The binder, a nanobody, covers a patch of small ribosomal subunit protein uS9 made up of helical faces, the loops next to them and adjoining strands. The patch mixes nonpolar side chains with exposed backbone and a few charges. All structures and binding effects described here are computed, and none is measured.

Target sequence: MIAVKKDKINGDALGTGRRKSSVARVRVRPGSGKITINGKSIEEYFVNDQHRYAITETLEAAGLTESVDLLIRVSGGGMTGQAGAVRMGLARALCSHDEALHDPMREGSFLTRDSRMKERKKPGLRGARRGVQFSKR

Starting binder sequence: QVQLQESGGGLVQAGGSLRLSCKASGIDFRRFIGTWYRQAPGKERELVALILGPSVPSTVDSVKGRFTISRDNVQNTVYLEMNNLKPEDTAVYYCNARQAFLGDDYWGQGTQVTVSS

Co-folded model of the target and the binder:
């Protein structure tokens, strides 16, 4: 099976991620591994190694290290929240072009916005009437 | 040139175990999603398991708890450990290496697994 689902609607893969009050918009295109965040390199924007790893780990998971360029706009919250938002936005961009990745990305916590934070609220409040709207930090 | 070489298939009794290996050359498996598919006679090829680059494994429901996918980055090899095999697992098993988004992928030639009653 060599056919790739054509995903070149506009040539780039796009995704939006959120973590706490941070929002990231991630654009993925074929390239050489250049990561630009709010006009800066990843090393300039995220000085903390763990924040950078959150992003590069996602590329490694998808087999894309050094194969794509990332153009990222991120705002709101602190640096840890922004790194998480970028991680989620990148995973979502990739899943939009390869749906087989969705479950593995969720299982690897690339798509999870707030699995630990939902425990701040009173247990049992949600019942079925809530749907998927989580309002937690 | 890229090659994926499967090994480890064979004939086994129900309840038995096999370990499939997929050794890559010409690519660094760390830069690809490692995947196992299988195809039984008269059926469509189906996904069995995949592993994301930093070793995040995932298996389909029908083999969950029985099959384990893993990766050895030093040996450039992806494994499928198959336990508690059932006759329904009889198929040709194919290794695949692919990149999300970019679209190119590579396939091995397949290895036969036969599980007798």
């Amino acid at each position: 099976m060599i056919a790739v689902k054509k995903d070149k609607i506009n040539g780039d893969a796009l995704g939006t991620g959120r973590r706490k009050s941070s929002v990231a918009r991630v654009r993925v295109r074929p390239g050489s591994g250049k990561i630009t965040i709010n006009g800066k390199s990843i090393e300039e924007y995220f000085v903390n190694d763990q924040h950078r790893y959150a992003i590069t780990e996602t590329l490694e998971a998808a087999g894309l290290t050094e194969s794509v360029d990332l153009l990222i706009r991120v705002s709101g919250g602190g640096m840890t929240g922004q790194a998480g938002a970028v991680r989620m936005g990148l995973a979502r961009a990739l899943c939009s072009h390869d749906e087989a990745l969705h479950d593995p990305m969720r299982e690897g916590s690339f798509l999870t916005r707030d699995s630990r934070m939902k425990e701040r609220k009173k247990p049992g409040l949600r019942g079925a009437r809530r749907g998927v709207q989580f309002s937690k930090r | 040139q890229v090659q994926l070489q499967e090994s480890g298939g064979g004939l086994v009794q129900a309840g038995g175990s096999l370990r499939l290996s997929c050794k890559a050359s010409g690519i660094d498996f760390r830069r690809f999603i490692g995947t196992w598919y299988r195809q039984a006679p008269g059926k469509e090829r189906e996904l069995v398991a995949l592993i994301l680059g930093p070793s995040v494994p995932s298996t389909v429901d029908s083999v969950k708890g029985r099959f384990t996918i893993s990766r050895d980055n030093v040996q450039n090899t992806v494994y499928l450990e198959m336990n508690n095999l059932k006759p329904e697992d009889t198929a040709v098993y194919y290794c695949n290496a692919r990149q999300a988004f970019l679209g190119d992928d590579y396939w091995g030639q397949g290895t036969q697994v036969t599980v007798s009653s």

Numbering runs sequentially along each chain, without an antibody scheme. Each step mutates the current lead, initially the starting binder, and is compared with it.

## Step 1: V56G

The predicted binding outcome for V56G is a wash. In CDR2, the binder's V56 rests against target G108, whereas glycine keeps no consistent contact. The neighboring binder residues P54 and S55 pick up target E60 and F110, respectively, which may offset the loss. The valine appears dispensable, but the lead stays as it is.

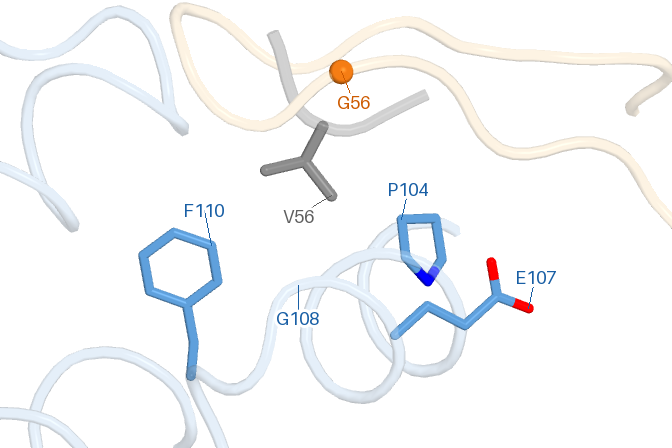
V56G near target P104, E107, G108 and F110, with the old side chain in gray, the new one in orange and target residues in blue. Dashes in these pictures mark polar contacts in a single prediction; a bond that most other predictions lack is treated as absent in the text.

## Step 2: I33A

If the binder undergoes I33A, its complex with the target is predicted to form far less readily. I33, in CDR1, lies against target A62 and L101, and the alanine variant cannot be placed reliably on the target. A methyl group is probably too short to cover these nonpolar residues. The lead keeps I33.

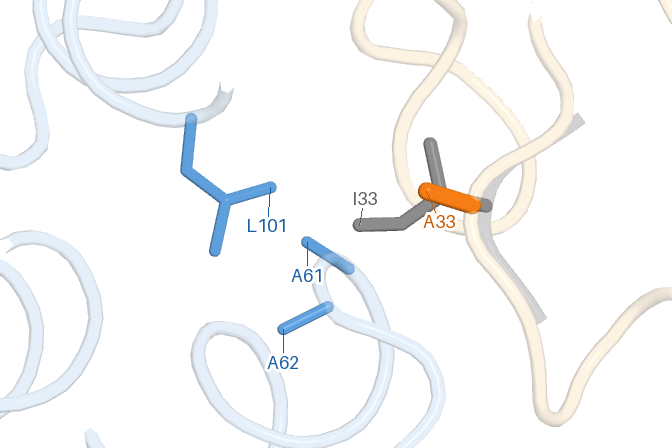
I33A beside target A61, A62 and L101.

## Step 3: A100G and F101P

The variant carrying A100G and F101P is expected to bind much less strongly. In the lead's CDR3, A100 makes a backbone-to-backbone hydrogen bond with target A62, and F101 sits among target A13, V28, R29, P30, V68 and H97. No dependable binding mode emerges for the variant. Glycine loosens the backbone, while proline constrains it and replaces a large nonpolar ring, so either could be responsible. Both are discarded.

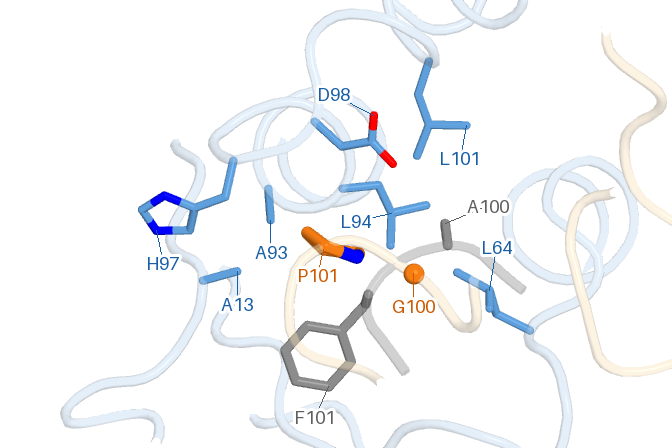
A100G and F101P with target A13, L64, L94, H97, D98 and L101.

## Step 4: L52V

L52V lowers predicted binding relative to the current lead. The binder's L52, in CDR2, touches target A61, P104 and M105, bridging two helical segments. With valine, the placement of the binder becomes uncertain. Valine is also nonpolar, but it is shorter and branches nearer the backbone, so it may fail to span this site. L52 is retained.

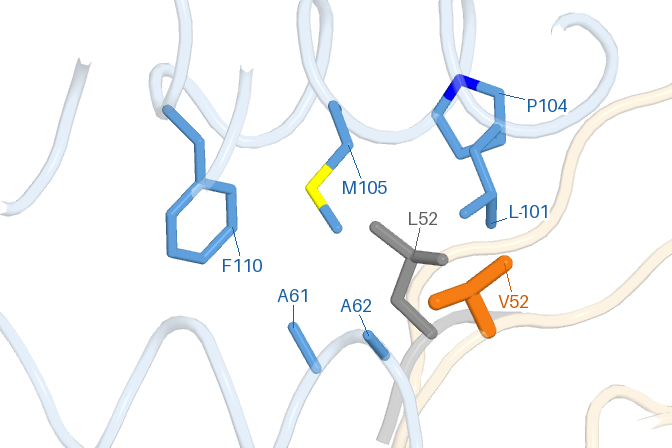
L52V among target A61, A62, L101, P104 and M105.

## Step 5: G103F

G103F counts as neutral for predicted binding. G103, in CDR3, only grazes target I2, and phenylalanine instead lies against target D7. An aromatic ring beside an acidic side chain probably buries little useful nonpolar surface, which would explain why the added bulk brings no benefit. The mutation is not carried forward.

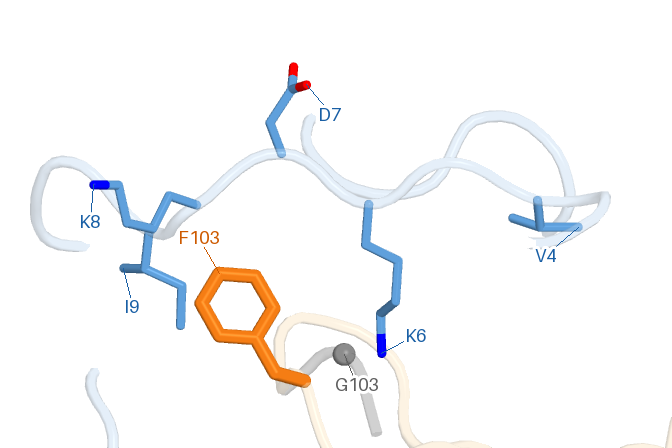
G103F near target V4, K6, D7, K8 and I9.

## Step 6: F101I and L102V

Against the current lead, the computed outcome for F101I with L102V is a gain. At binder position 101, isoleucine keeps the phenylalanine's contacts with target V28, R29, P30, V68 and H97, gives up A13, and adds L94 and a backbone hydrogen bond to H97. At position 102, valine keeps target P30 and S67 but loses the leucine's reach to L64 and V68.

The binder also shifts, so that its P54 leaves target A61 and its A100 loses the hydrogen bond with target A62. The smaller side chains may let CDR3 settle more snugly, although their separate contributions are unknown. Both mutations enter the lead.

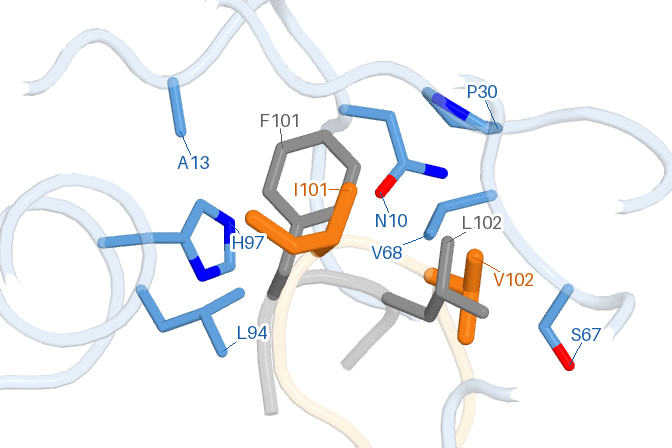
F101I and L102V with target A13, P30, S67, V68, L94 and H97.

## Step 7: F29L

With F29L, the complex is predicted to form about as readily as before. Neither phenylalanine nor leucine makes a lasting contact with the target from this CDR1 position. Exchanging one nonpolar residue for another away from the interface appears to matter little, and the lead keeps F29.

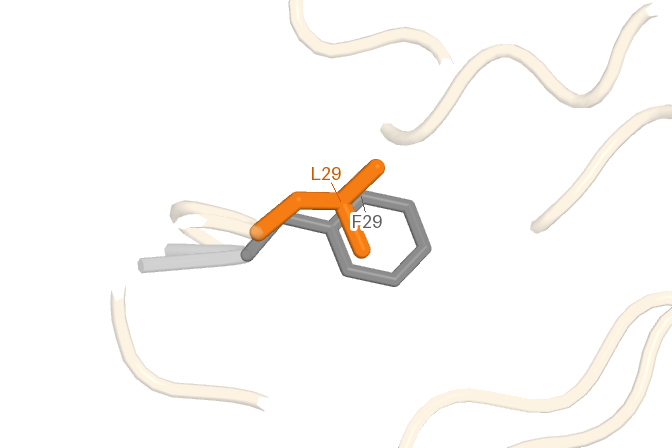
F29L, with no target residue close enough to be drawn.

## Step 8: Q99K and D105F

The variant with Q99K and D105F is predicted to bind more strongly. Both positions lie in CDR3. In the current lead, Q99 only brushes target G63, L64 and S67, whereas lysine hydrogen-bonds to the G63 backbone and lies along L64. Its long chain and terminal amine plausibly suit a loop that offers both nonpolar surface and backbone carbonyls.

The binder's D105 has no regular partner, while phenylalanine meets target K5 and K6. Binder I101 also gains side-chain contact and a backbone hydrogen bond with target I9. This step cannot apportion the improvement, and both mutations are carried forward.

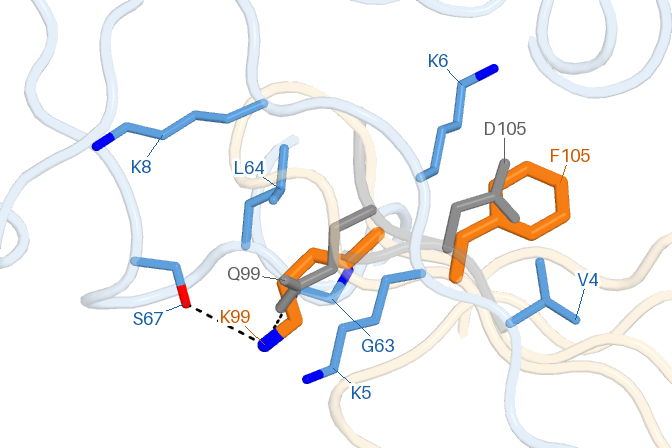
Q99K and D105F with target K5, K6, G63, L64 and S67.

## Step 9: A100W

A100W sends predicted binding sharply down from the current lead. The binder's A100, in CDR3, now rests against target D98, and the tryptophan variant yields no trustworthy arrangement of the complex. The large, rigid indole probably cannot fit here without displacing the loop. The mutation is rejected.

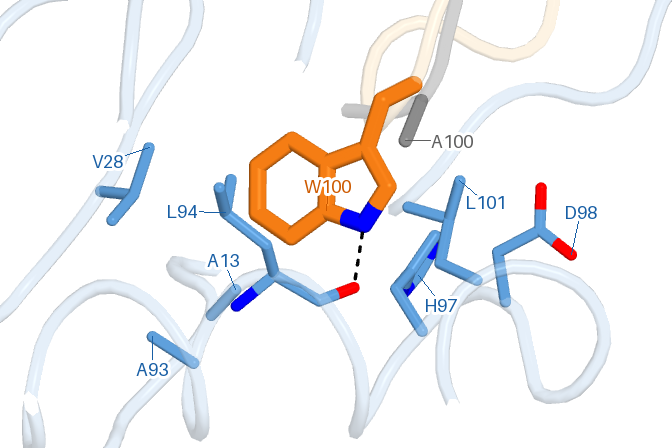
A100W near target A93, L94, H97, D98 and L101.

## Step 10: K99N

K99N ranks as a major setback for predicted binding. The binder's lysine hydrogen-bonds to the backbone of target G63 and lies against L64, whereas asparagine only skims L64 and S67. Nearby, binder I101 loses its hold on target I9 and its backbone hydrogen bond to target H97. Asparagine is uncharged and probably too short to reach G63, and the disturbance seems to spread along CDR3. K99 stays.

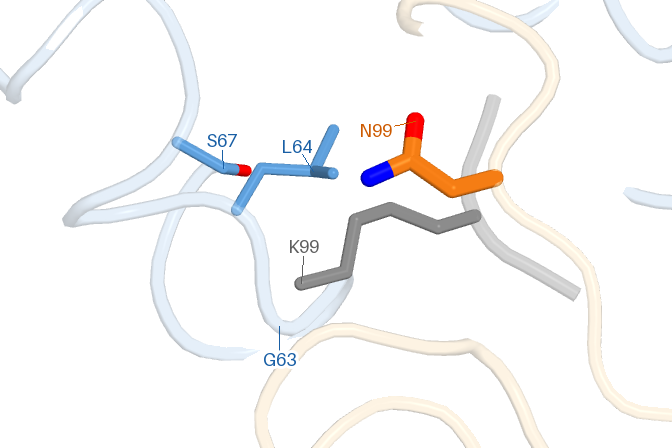
K99N beside target G63, L64 and S67.

## Step 11: A100I

The modelled result of A100I is a gain in binding over the current lead. Where alanine touches only target D98, isoleucine also reaches target L64, L94 and H97. The improvement comes even though binder K99 loses contact with target L64 and binder I101 parts from target I9. Taken with A100W, this suggests a largely nonpolar hollow that alanine underfills and tryptophan overfills. I100 joins the lead.

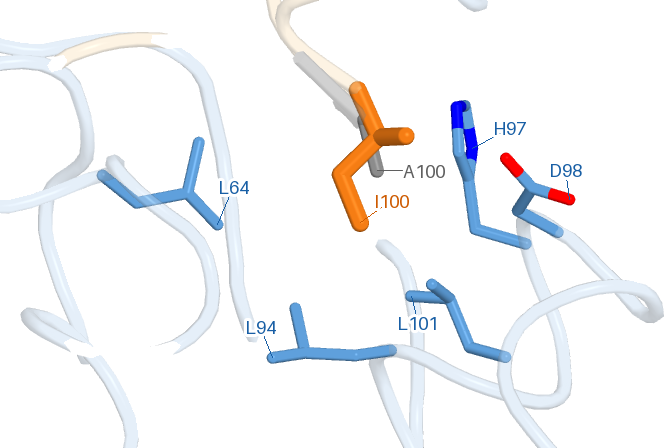
A100I among target L64, L94, H97, D98 and L101.

## Step 12: I33R

After I33R, the complex is expected to form far less readily. The CDR1 isoleucine still covers target A62 and L101, and the arginine variant has no credible modelled position on the target. A long, charged side chain is likely a poor match for this nonpolar spot. Since alanine also fares badly, the position seems to need both adequate size and hydrophobicity. I33 is kept.

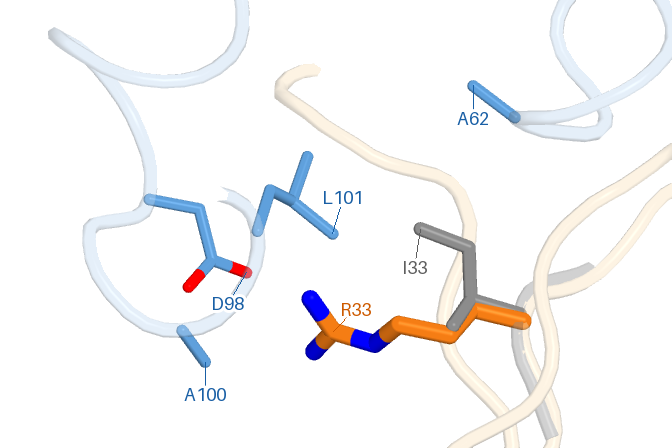
I33R near target A62, D98, A100 and L101, with the variant laid onto the earlier design's pose.

## Step 13: F105D

The F105D variant, which restores the starting residue, is predicted to bind more strongly. In the current lead, F105 of CDR3 touches target K6 and forms a backbone-to-backbone hydrogen bond with target V4, while aspartate has no persistent contact. Elsewhere, binder V102 regains target P30, binder L50 loses target L101, and binder K99 loses a hydrogen bond to target S67.

These contacts do not readily explain the gain. The result does suggest that Q99K supplies the benefit in step 8, although position 100 has changed in between. D105 returns to the lead.

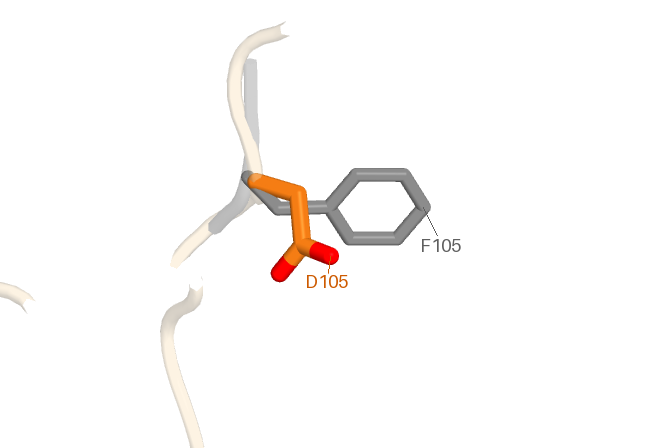
F105D, with the old binder laid onto the new pose and no target residue close enough to be drawn.

## Step 14: V56P

V56P brings predicted binding far below that of the current lead. Valine sits against target G108, whereas proline makes only glancing contact with target E107 and G108. The binder shifts, with its P54 gaining target A61 and its V102 losing target P30. Because glycine is tolerated here in step 1, lost valine contact is an unlikely explanation. Proline more plausibly distorts the CDR2 backbone, and it is not adopted.

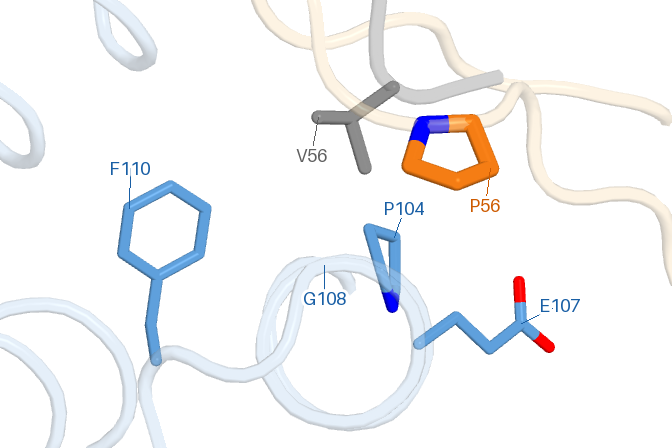
V56P near target P104, E107, G108 and F110.

## Step 15: S58I and R98L

Together, S58I and R98L are strongly unfavorable for predicted binding. In the lead, S58 of CDR2 touches target P104 and hydrogen-bonds to target E107, while R98 of CDR3 forms a salt bridge with target D98. The variant cannot be positioned with any certainty. Both replacements are nonpolar and would deprive an acidic target residue of a partner, but the step does not show which matters more. Neither is kept.

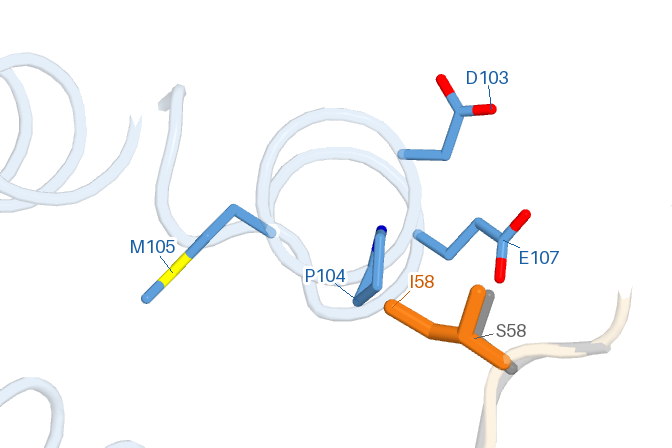
S58I near target D103, P104, M105 and E107, with the variant laid onto the earlier design's pose.

## Step 16: L52F and S58I

The predicted outcome for L52F with S58I is a large loss, and the binder adopts a different pose. In the lead's CDR2, L52 contacts target A61, P104 and M105, and S58 engages target P104 and E107. In the variant, F52 meets target A13, V28, L64, V68 and L94, and I58 meets target P30 and S67.

CDR2 thus moves onto the surface that CDR3 normally covers. Crowding at position 52, the missing hydroxyl at position 58, or both could drive the move. The lead is unchanged.

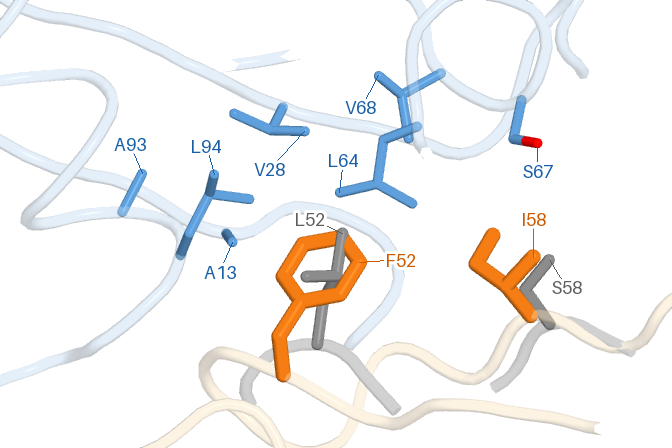
L52F and S58I with target A13, V28, L64, S67, V68 and L94, with the old binder laid onto the new pose.

## The final design

The best design is the lead from step 13, which differs from the start by Q99K, A100I, F101I and L102V, all in CDR3. It is predicted to bind far better than the starting binder, and its interface is modelled with confidence.

Final binder sequence: QVQLQESGGGLVQAGGSLRLSCKASGIDFRRFIGTWYRQAPGKERELVALILGPSVPSTVDSVKGRFTISRDNVQNTVYLEMNNLKPEDTAVYYCNARKIIVGDDYWGQGTQVTVSS

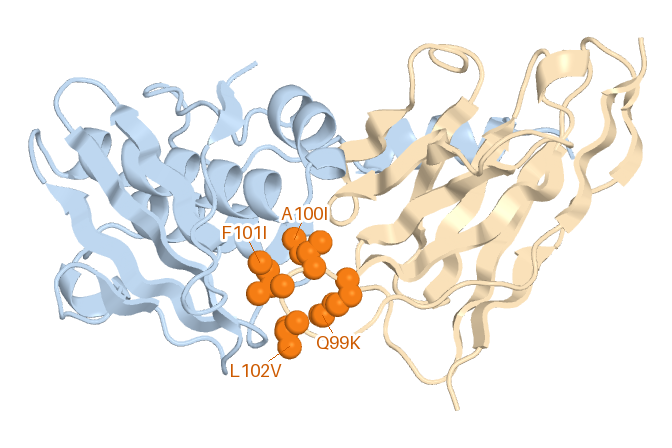
The whole final complex, with the target in pale blue, the binder in pale orange and side chains that differ from the start as orange spheres.

## What the target wants from a binder

The predictions favor medium-sized aliphatic side chains at the center of the interface. Binder I100 fills the space among target L64, L94, H97, D98 and L101. Binder I101 covers target V28, R29, P30, V68, L94 and H97, with V102 alongside at target P30 and S67, although these two are tested only as a pair. Binder I33 covers target A62 and L101, and binder L52 bridges target A61, P104 and M105.

Around this core, the models favor polar partners with sufficient reach, most clearly binder K99 at the backbone of target G63. The final model also pairs binder R98 with target D98, binder S58 and framework K64 with target E107, and binder R31 with target S67, though none of these is tested alone.

The predictions argue against shortening binder residues 33, 52 or 99, and against arginine at 33, tryptophan at 100 or proline at 56. The combinations that replace S58 with isoleucine, or put glycine and proline at 100 and 101, are also best avoided. Aromatic residues at binder positions 103 and 105 add contacts near the target's N-terminus but show no predicted benefit of their own.